Substitutions in a nanobody directed at a KOW domain protein

The target was a eukaryotic KOW domain-containing protein, and the binder was a nanobody, with both chains numbered sequentially.

Target sequence: MTKVNQSLHSSRRKSRKAHFSAPSSVRRTIMSAPLSKELREKYNVRSIPIRKDDEVTVVRGSNKGREGKVTSVYRLKYVIHIERVAKEKSNGQSVPIGVHPSKVVITKLKLDKDRENILERIKTGRENAAKKE

Starting nanobody: QVQLVESGGGLVQAGGSLRLSCAASGYTSSILIIGWFRQAPGKEREGVAAMFIFFGLPLYADSVKGRFTISRDKGKNTVYLQMDSLKPEDTATYYCAALTERPGDGPEMQWGQGTQVTVSS

Predicted structure:
Amino acid sequence: MTKVNQSLHSSRRKSRKAHFSAPSSVRRTIMSAPLSKELREKYNVRSIPIRKDDEVTVVRGSNKGREGKVTSVYRLKYVIHIERVAKEKSNGQSVPIGVHPSKVVITKLKLDKDRENILERIKTGRENAAKKE
Amino acid sequence: QVQLVESGGGLVQAGGSLRLSCAASGYTSSILIIGWFRQAPGKEREGVAAMFIFFGLPLYADSVKGRFTISRDKGKNTVYLQMDSLKPEDTATYYCAALTERPGDGPEMQWGQGTQVTVSS
């Protein structure tokens, strides 16, 4: 396939189109995945925005049962790439398969200070909701 | 593809309640996530509440946790947003939205037309 000239209509027009059709805050919301039962009990959190280096298991679709570490998060395309979840091309080269986070369960969280703050905010919000009658 | 029709918006006093409905029709088996987003004048559209269809798990924005509840009518392809303890800051156009994925296509957002919610002080 001939490479399309980027200056003609690629990055700039794509950026404007993505802004109007799916703002970044919307994309962040829908790029969440449920936590495993163990993680839900440990953190009192049911789901979290998926992040690179989280470990996941695919539980729906043609790749069901496959596991691996998230290698890339593509918010504009609404997919993630998962280590060892790939398709072999006829030339023998592996091409990652895109999977939406709603088809996976997070089995191990990549933790850092920012992630722990996010978990605490989600936990506090759930505790407030549980108190409501 | 998928059609989303919202209803239930209106004018309400602060502290009051409203219940929004979203009826989904068409190729509804393609829906991965369905939920509610809102947009106030001059602001970006933001997520309010959503539900993973496969897991039946809700998601909520921090600003609405404890006040809003998303629910789904099994078999009717209808999603509800119960909004309690409404504040003037909740004034916005509320959109039902679904992330859909058909065989051979990547995931794609589908949007309803929106319903206005106005909360007066």

The site on the target combined helical residues (Val26, Ile30, Ser102, Lys103), strand residues (Ser32, Ala33, Pro34, Tyr78, Val79) and loop residues (Arg46, Arg60, His100). All structures, and every gain, loss or lack of change described here, were computed rather than measured. Each mutant carried substitutions in the nanobody and was compared with the parent, the best design up to that point.

1. L32F+F52I+F55H altered CDR1 and CDR2. Leu32 lay against target His100, Phe52 covered target Ser32 to Pro34, Ser47 and Ser102, and Phe55 touched target Pro34, Val59 and Val105. The combination was predicted to impair binding severely, leaving no reliable model of the complex. Reshaping neighboring hydrophobic side chains together may have spoiled their fit.

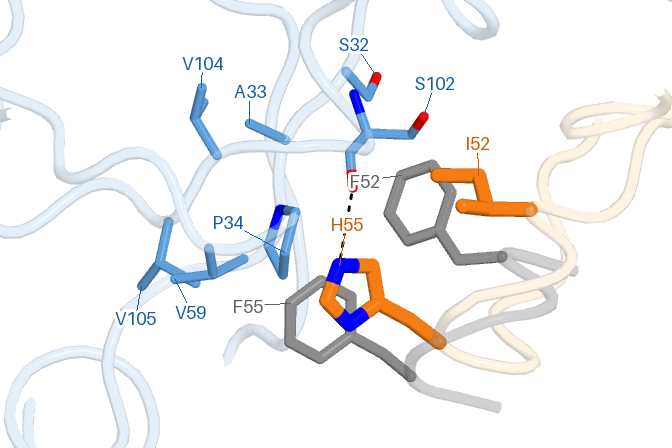
F55H and F52I near target Pro34, Val59 and Ser102, with old side chains gray, new ones orange and target residues blue. Throughout, dashed lines are the polar contacts of just the one model drawn; a bond that most other predictions lack is treated as absent in the text.

2. L32Y+F52S changed the leucine beside target His100 and the phenylalanine over the target's Ser32 to Pro34 strand. A large loss of binding was predicted, and the complex could not be modelled with confidence. Serine would leave much of the ring's space empty, although the bulkier tyrosine could also have been responsible.

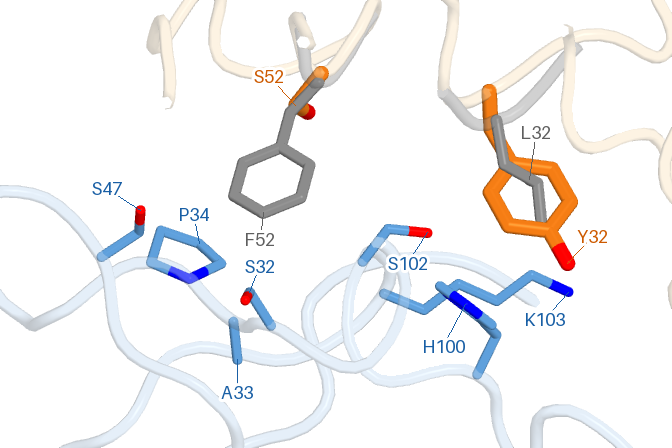
F52S and L32Y laid onto the parent's pose, near target Pro34, His100 and Ser102.

3. F52K+F55S+D105G replaced both rings that flanked target Pro34, along with a CDR3 aspartate that had no steady partner. This mutant was predicted to impair binding greatly and had no dependable pose. One possible cause was the charge of Lys52, which would be costly to bury against the target strand.

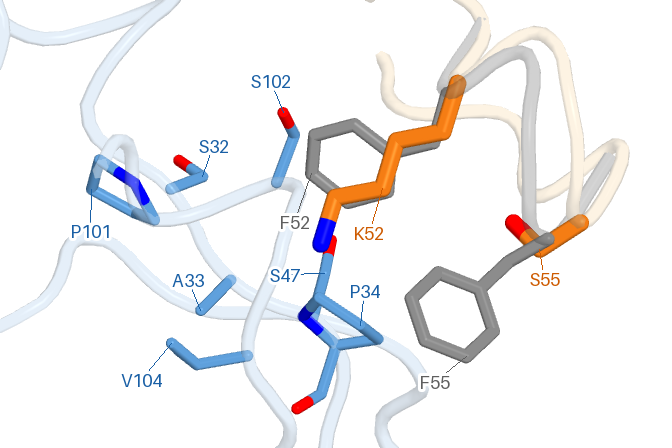
F52K and F55S superimposed on the parent's pose, beside target Ala33, Pro34 and Ser102.

4. In I33L+L57P+L99V, the original Ile33 (CDR1) touched target Ile30 and His100, Leu57 (CDR2) touched target Arg46, and Leu99 (CDR3) touched target Tyr78 and His100. Predicted binding was greatly impaired, and the nanobody's placement became uncertain. Proline may have distorted CDR2, or the shorter valine may have loosened the packing.

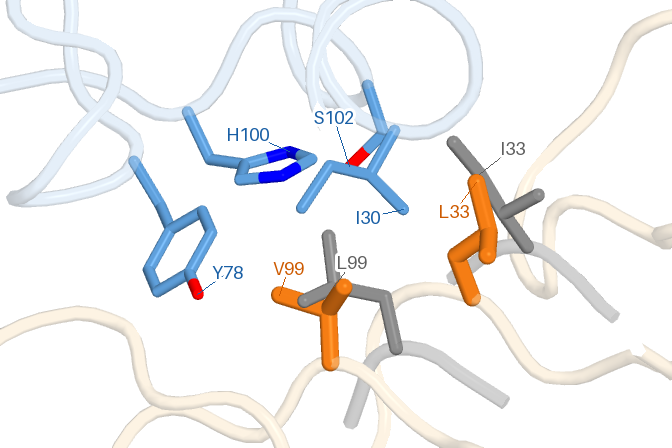
L99V and I33L with target Ile30, Tyr78 and His100.

5. F54L+L59K+L99A exchanged a CDR2 ring resting on target Val59 and Arg60, a CDR2 leucine grazing target Thr29, Ser32 and Ser47, and the leucine against target Tyr78 and His100. The changes were predicted to impair binding sharply, and no convincing complex emerged. Shrinking residues 54 and 99 plausibly removed too much nonpolar surface.

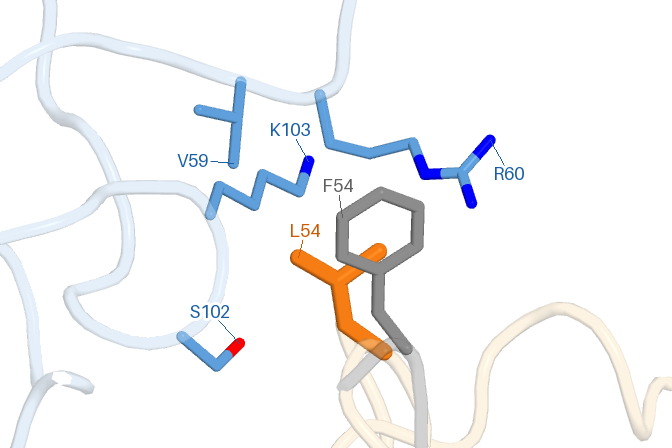
F54L beside target Val59, Arg60 and Lys103.

6. L32I+F52S+L59I+E101I involved the contact with target His100, the ring over the target strand, the light touch near target Thr29, and the salt bridge from CDR3 Glu101 to target Lys103. The prediction was a severe impairment of binding, without a trustworthy pose. Serine could not fill the ring's place and isoleucine could not pair with lysine, but neither effect was isolated.

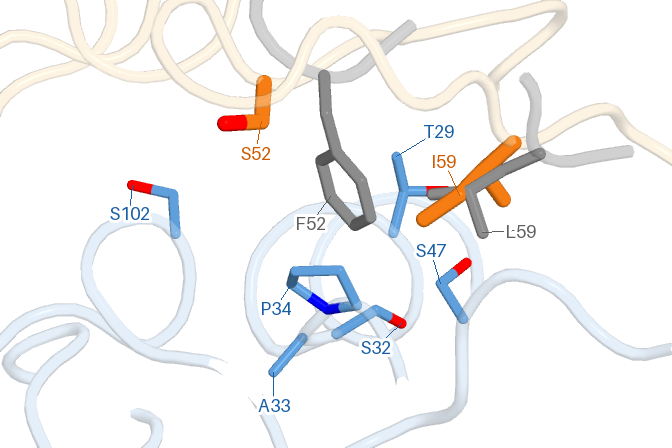
F52S and L59I near target Thr29, Ser32 and Pro34.

7. F52L+P107L+M109S combined a change over target Pro34 with two in CDR3, where Pro107 met target Tyr78 and Val79, and Met109 met target Ile30 and Tyr78. Binding was predicted to be strongly impaired, and the binding mode was unresolved. Small, polar Ser109 may have left a hydrophobic patch uncovered.

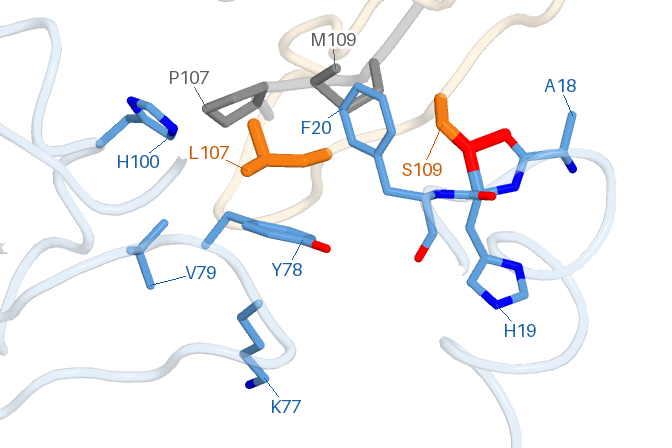
M109S and P107L with target Phe20, Tyr78 and Val79.

8. I33V+F55Y+L59R trimmed the isoleucine against target Ile30 and His100, added a hydroxyl to the ring on target Pro34, Val59 and Val105, and replaced the leucine skimming target Ser32. Predicted binding was essentially unchanged, so the parent was kept. Val33 retained only target Ile30, Tyr55 lay against target Pro34 and Ser102, and Arg59 hydrogen-bonded to target Ser32, while Phe52 lost target Pro34. The new bond may have offset the lost packing.

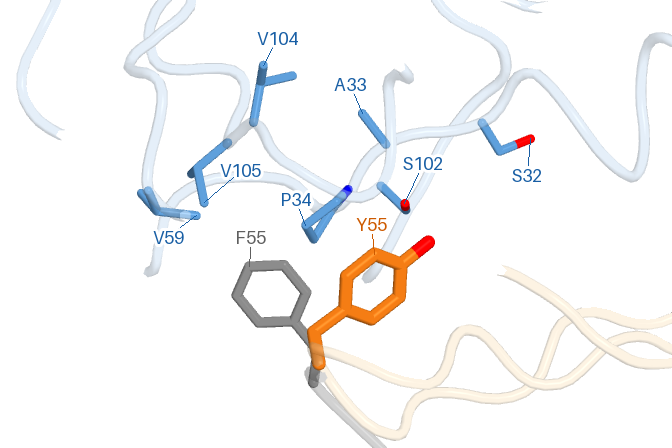
F55Y among target Pro34, Val59, Ser102 and Val105.

9. F52M+G104E+P107M replaced the ring over the target strand, a CDR3 glycine with no regular contact, and the proline on target Tyr78 and Val79. This mutant was predicted to improve binding and became the parent. Met52 kept the ring's partners except target Ser47, Met107 kept the proline's, and Glu104 found no steady partner. Leu57 also gained target Pro34, and framework Arg45 gained target Pro23. Flexible, unbranched methionine may have followed these surfaces better, though no single substitution could be credited.

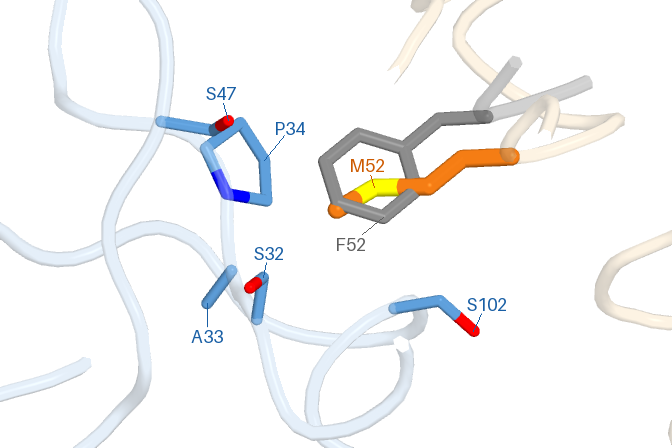
F52M with target Ser32, Ala33, Pro34, Ser47 and Ser102.

10. I33V+L57I+L99I varied the aliphatic residues touching target Ile30 and His100 (Ile33), Pro34 and Arg46 (Leu57), and Tyr78 and His100 (Leu99). No appreciable change in binding was predicted, and the parent stood. Val33 only brushed target His100 and Ser102, Ile57 preserved its contacts, and Ile99 traded target His100 for Ile30. The leucine isomers probably supplied enough nonpolar bulk to maintain the interface.

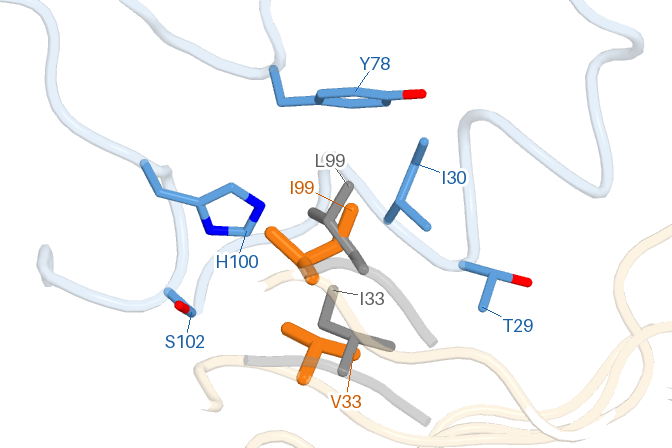
L99I and I33V near target Ile30, Tyr78 and His100.

11. L57K+M109L altered the leucine on target Pro34 and Arg46 and the methionine on target Ile30 and Tyr78. The pair was predicted to impair binding markedly and gave no credible pose. Target Arg46 may have repelled the lysine, and leucine may have lacked methionine's reach.

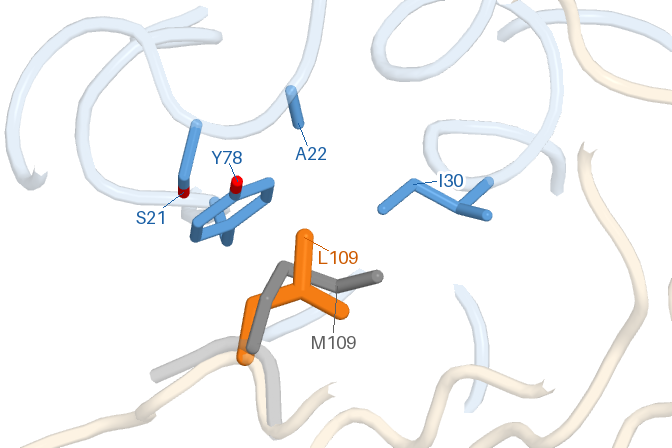
M109L laid onto the parent's pose, near target Ala22, Ile30 and Tyr78.

12. F55L+G56D+L57G+L99H rewrote the CDR2 stretch along target Val59, Val105, Pro34 and Arg46, the last of which Gly56 grazed, and replaced the leucine on target Tyr78 and His100. A major impairment of binding was predicted, with the complex left poorly defined. Moving the glycine may have reshaped the loop while stripping away the side chain at 57, and histidine made position 99 more polar.

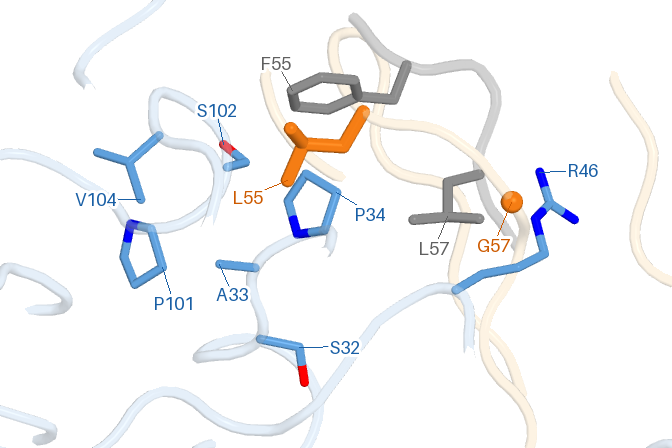
F55L and L57G placed on the parent's pose, near target Pro34, Arg46 and Ser102.

13. L57I+P103R+G106V+M109F changed the leucine on target Pro34 and Arg46, two CDR3 residues without steady contacts, and the methionine on target Ile30 and Tyr78. Predicted binding improved, and all four substitutions were carried forward. Ile57 and Phe109 kept their predecessors' partners, while Arg103 and Val106 made no lasting contact. Glu104 now reached target Ile97, and Arg45 left target Pro23. Since L57I had appeared in a neutral mutant, the gain more likely arose in CDR3, through fuller packing by Phe109 or a changed loop shape.

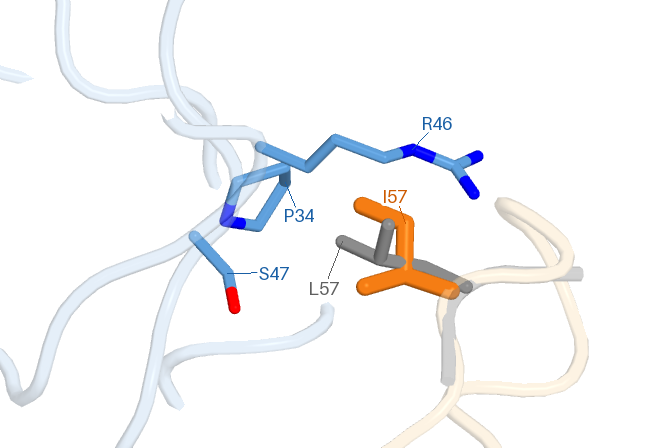
L57I with target Pro34, Arg46 and Ser47.

14. In S29P+I33Q+F54R+L99Y, CDR1 Ser29 had grazed target Arg60 and Phe54 had rested on it, while Ile33 and Leu99 had joined target His100 to Ile30 and Tyr78, respectively. The mutant was predicted to impair binding heavily and could not be placed reliably. Arg54 would face a like charge, and glutamine and tyrosine may have been too polar or bulky for the aliphatic cluster.

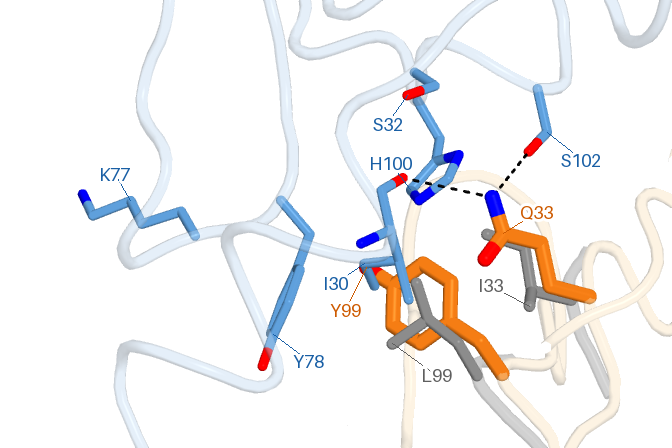
I33Q and L99Y near target Ile30, Tyr78 and His100.

15. F55S+D105G removed the ring on target Pro34, Val59 and Val105 and the aspartate that by then touched target Gly98. The pair was predicted to improve binding and was retained. Ser55 only grazed target Pro34, Gly105 lightly touched target Val79 and Gly98, and Phe54 gained target Lys103. Lost packing does not explain the gain, although the loops may have settled more favorably. Both substitutions had accompanied F52K in mutant 3, which pointed to Lys52 as the cause of that loss, with the caveat that the parents differed.

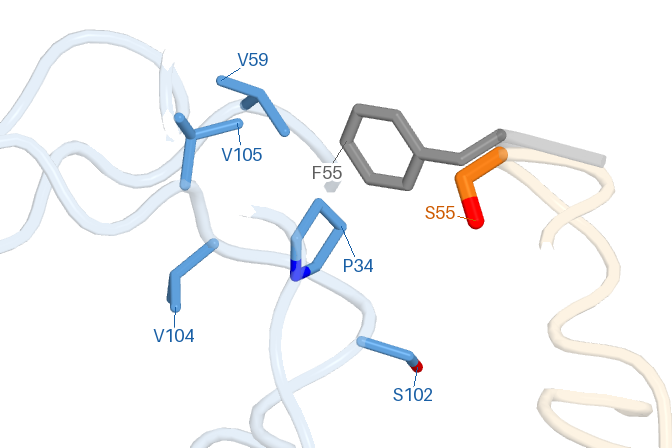
F55S near target Pro34, Val59 and Val105.

Mutant 15 was the best design overall, with a confidently modelled interface and predicted binding far better than at the start. It carried F52M+F55S+L57I+P103R+G104E+D105G+G106V+P107M+M109F.

Final nanobody: QVQLVESGGGLVQAGGSLRLSCAASGYTSSILIIGWFRQAPGKEREGVAAMMIFSGIPLYADSVKGRFTISRDKGKNTVYLQMDSLKPEDTATYYCAALTERREGVMEFQWGQGTQVTVSS

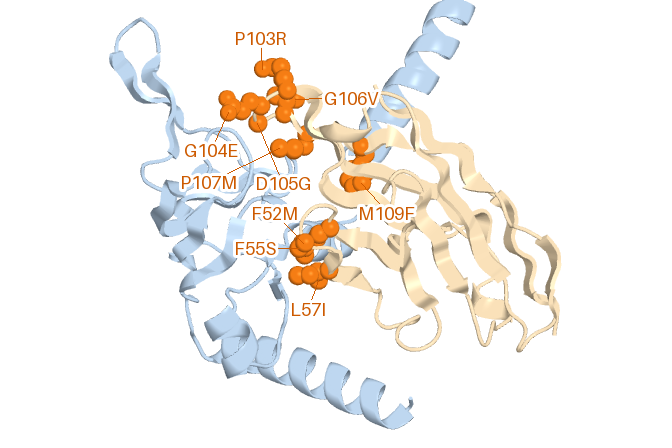
The final complex, with the target pale blue, the nanobody pale orange and side chains that differ from the start as orange spheres.

The predictions favored a nanobody that covered two largely nonpolar patches. Around target Ile30, Tyr78, Val79 and His100, this meant aliphatic Leu32, Ile33 and Leu99, with Met107 and Phe109 alongside. Valine at 33 and isoleucine at 99 were tolerated. Around target Pro34, it meant flexible Met52 and leucine or isoleucine at 57, whereas position 55 did not need a ring. In the final model, Phe54 lay against target Arg60 and Lys103, Glu101 formed a salt bridge with target Lys103, and Glu104 hydrogen-bonded to target Ser62. Framework Phe37 and Trp111 met target Val26 and His19, respectively.

The predictions disfavored mutants with serine, lysine or a branched aliphatic residue at 52, proline, glycine or lysine at 57, smaller or aromatic residues at 99, or serine or leucine at 109. Positive charge at 54 or 57, next to the target's arginines, also appeared best avoided. Because every mutant combined substitutions, these preferences remained inferences about the individual positions.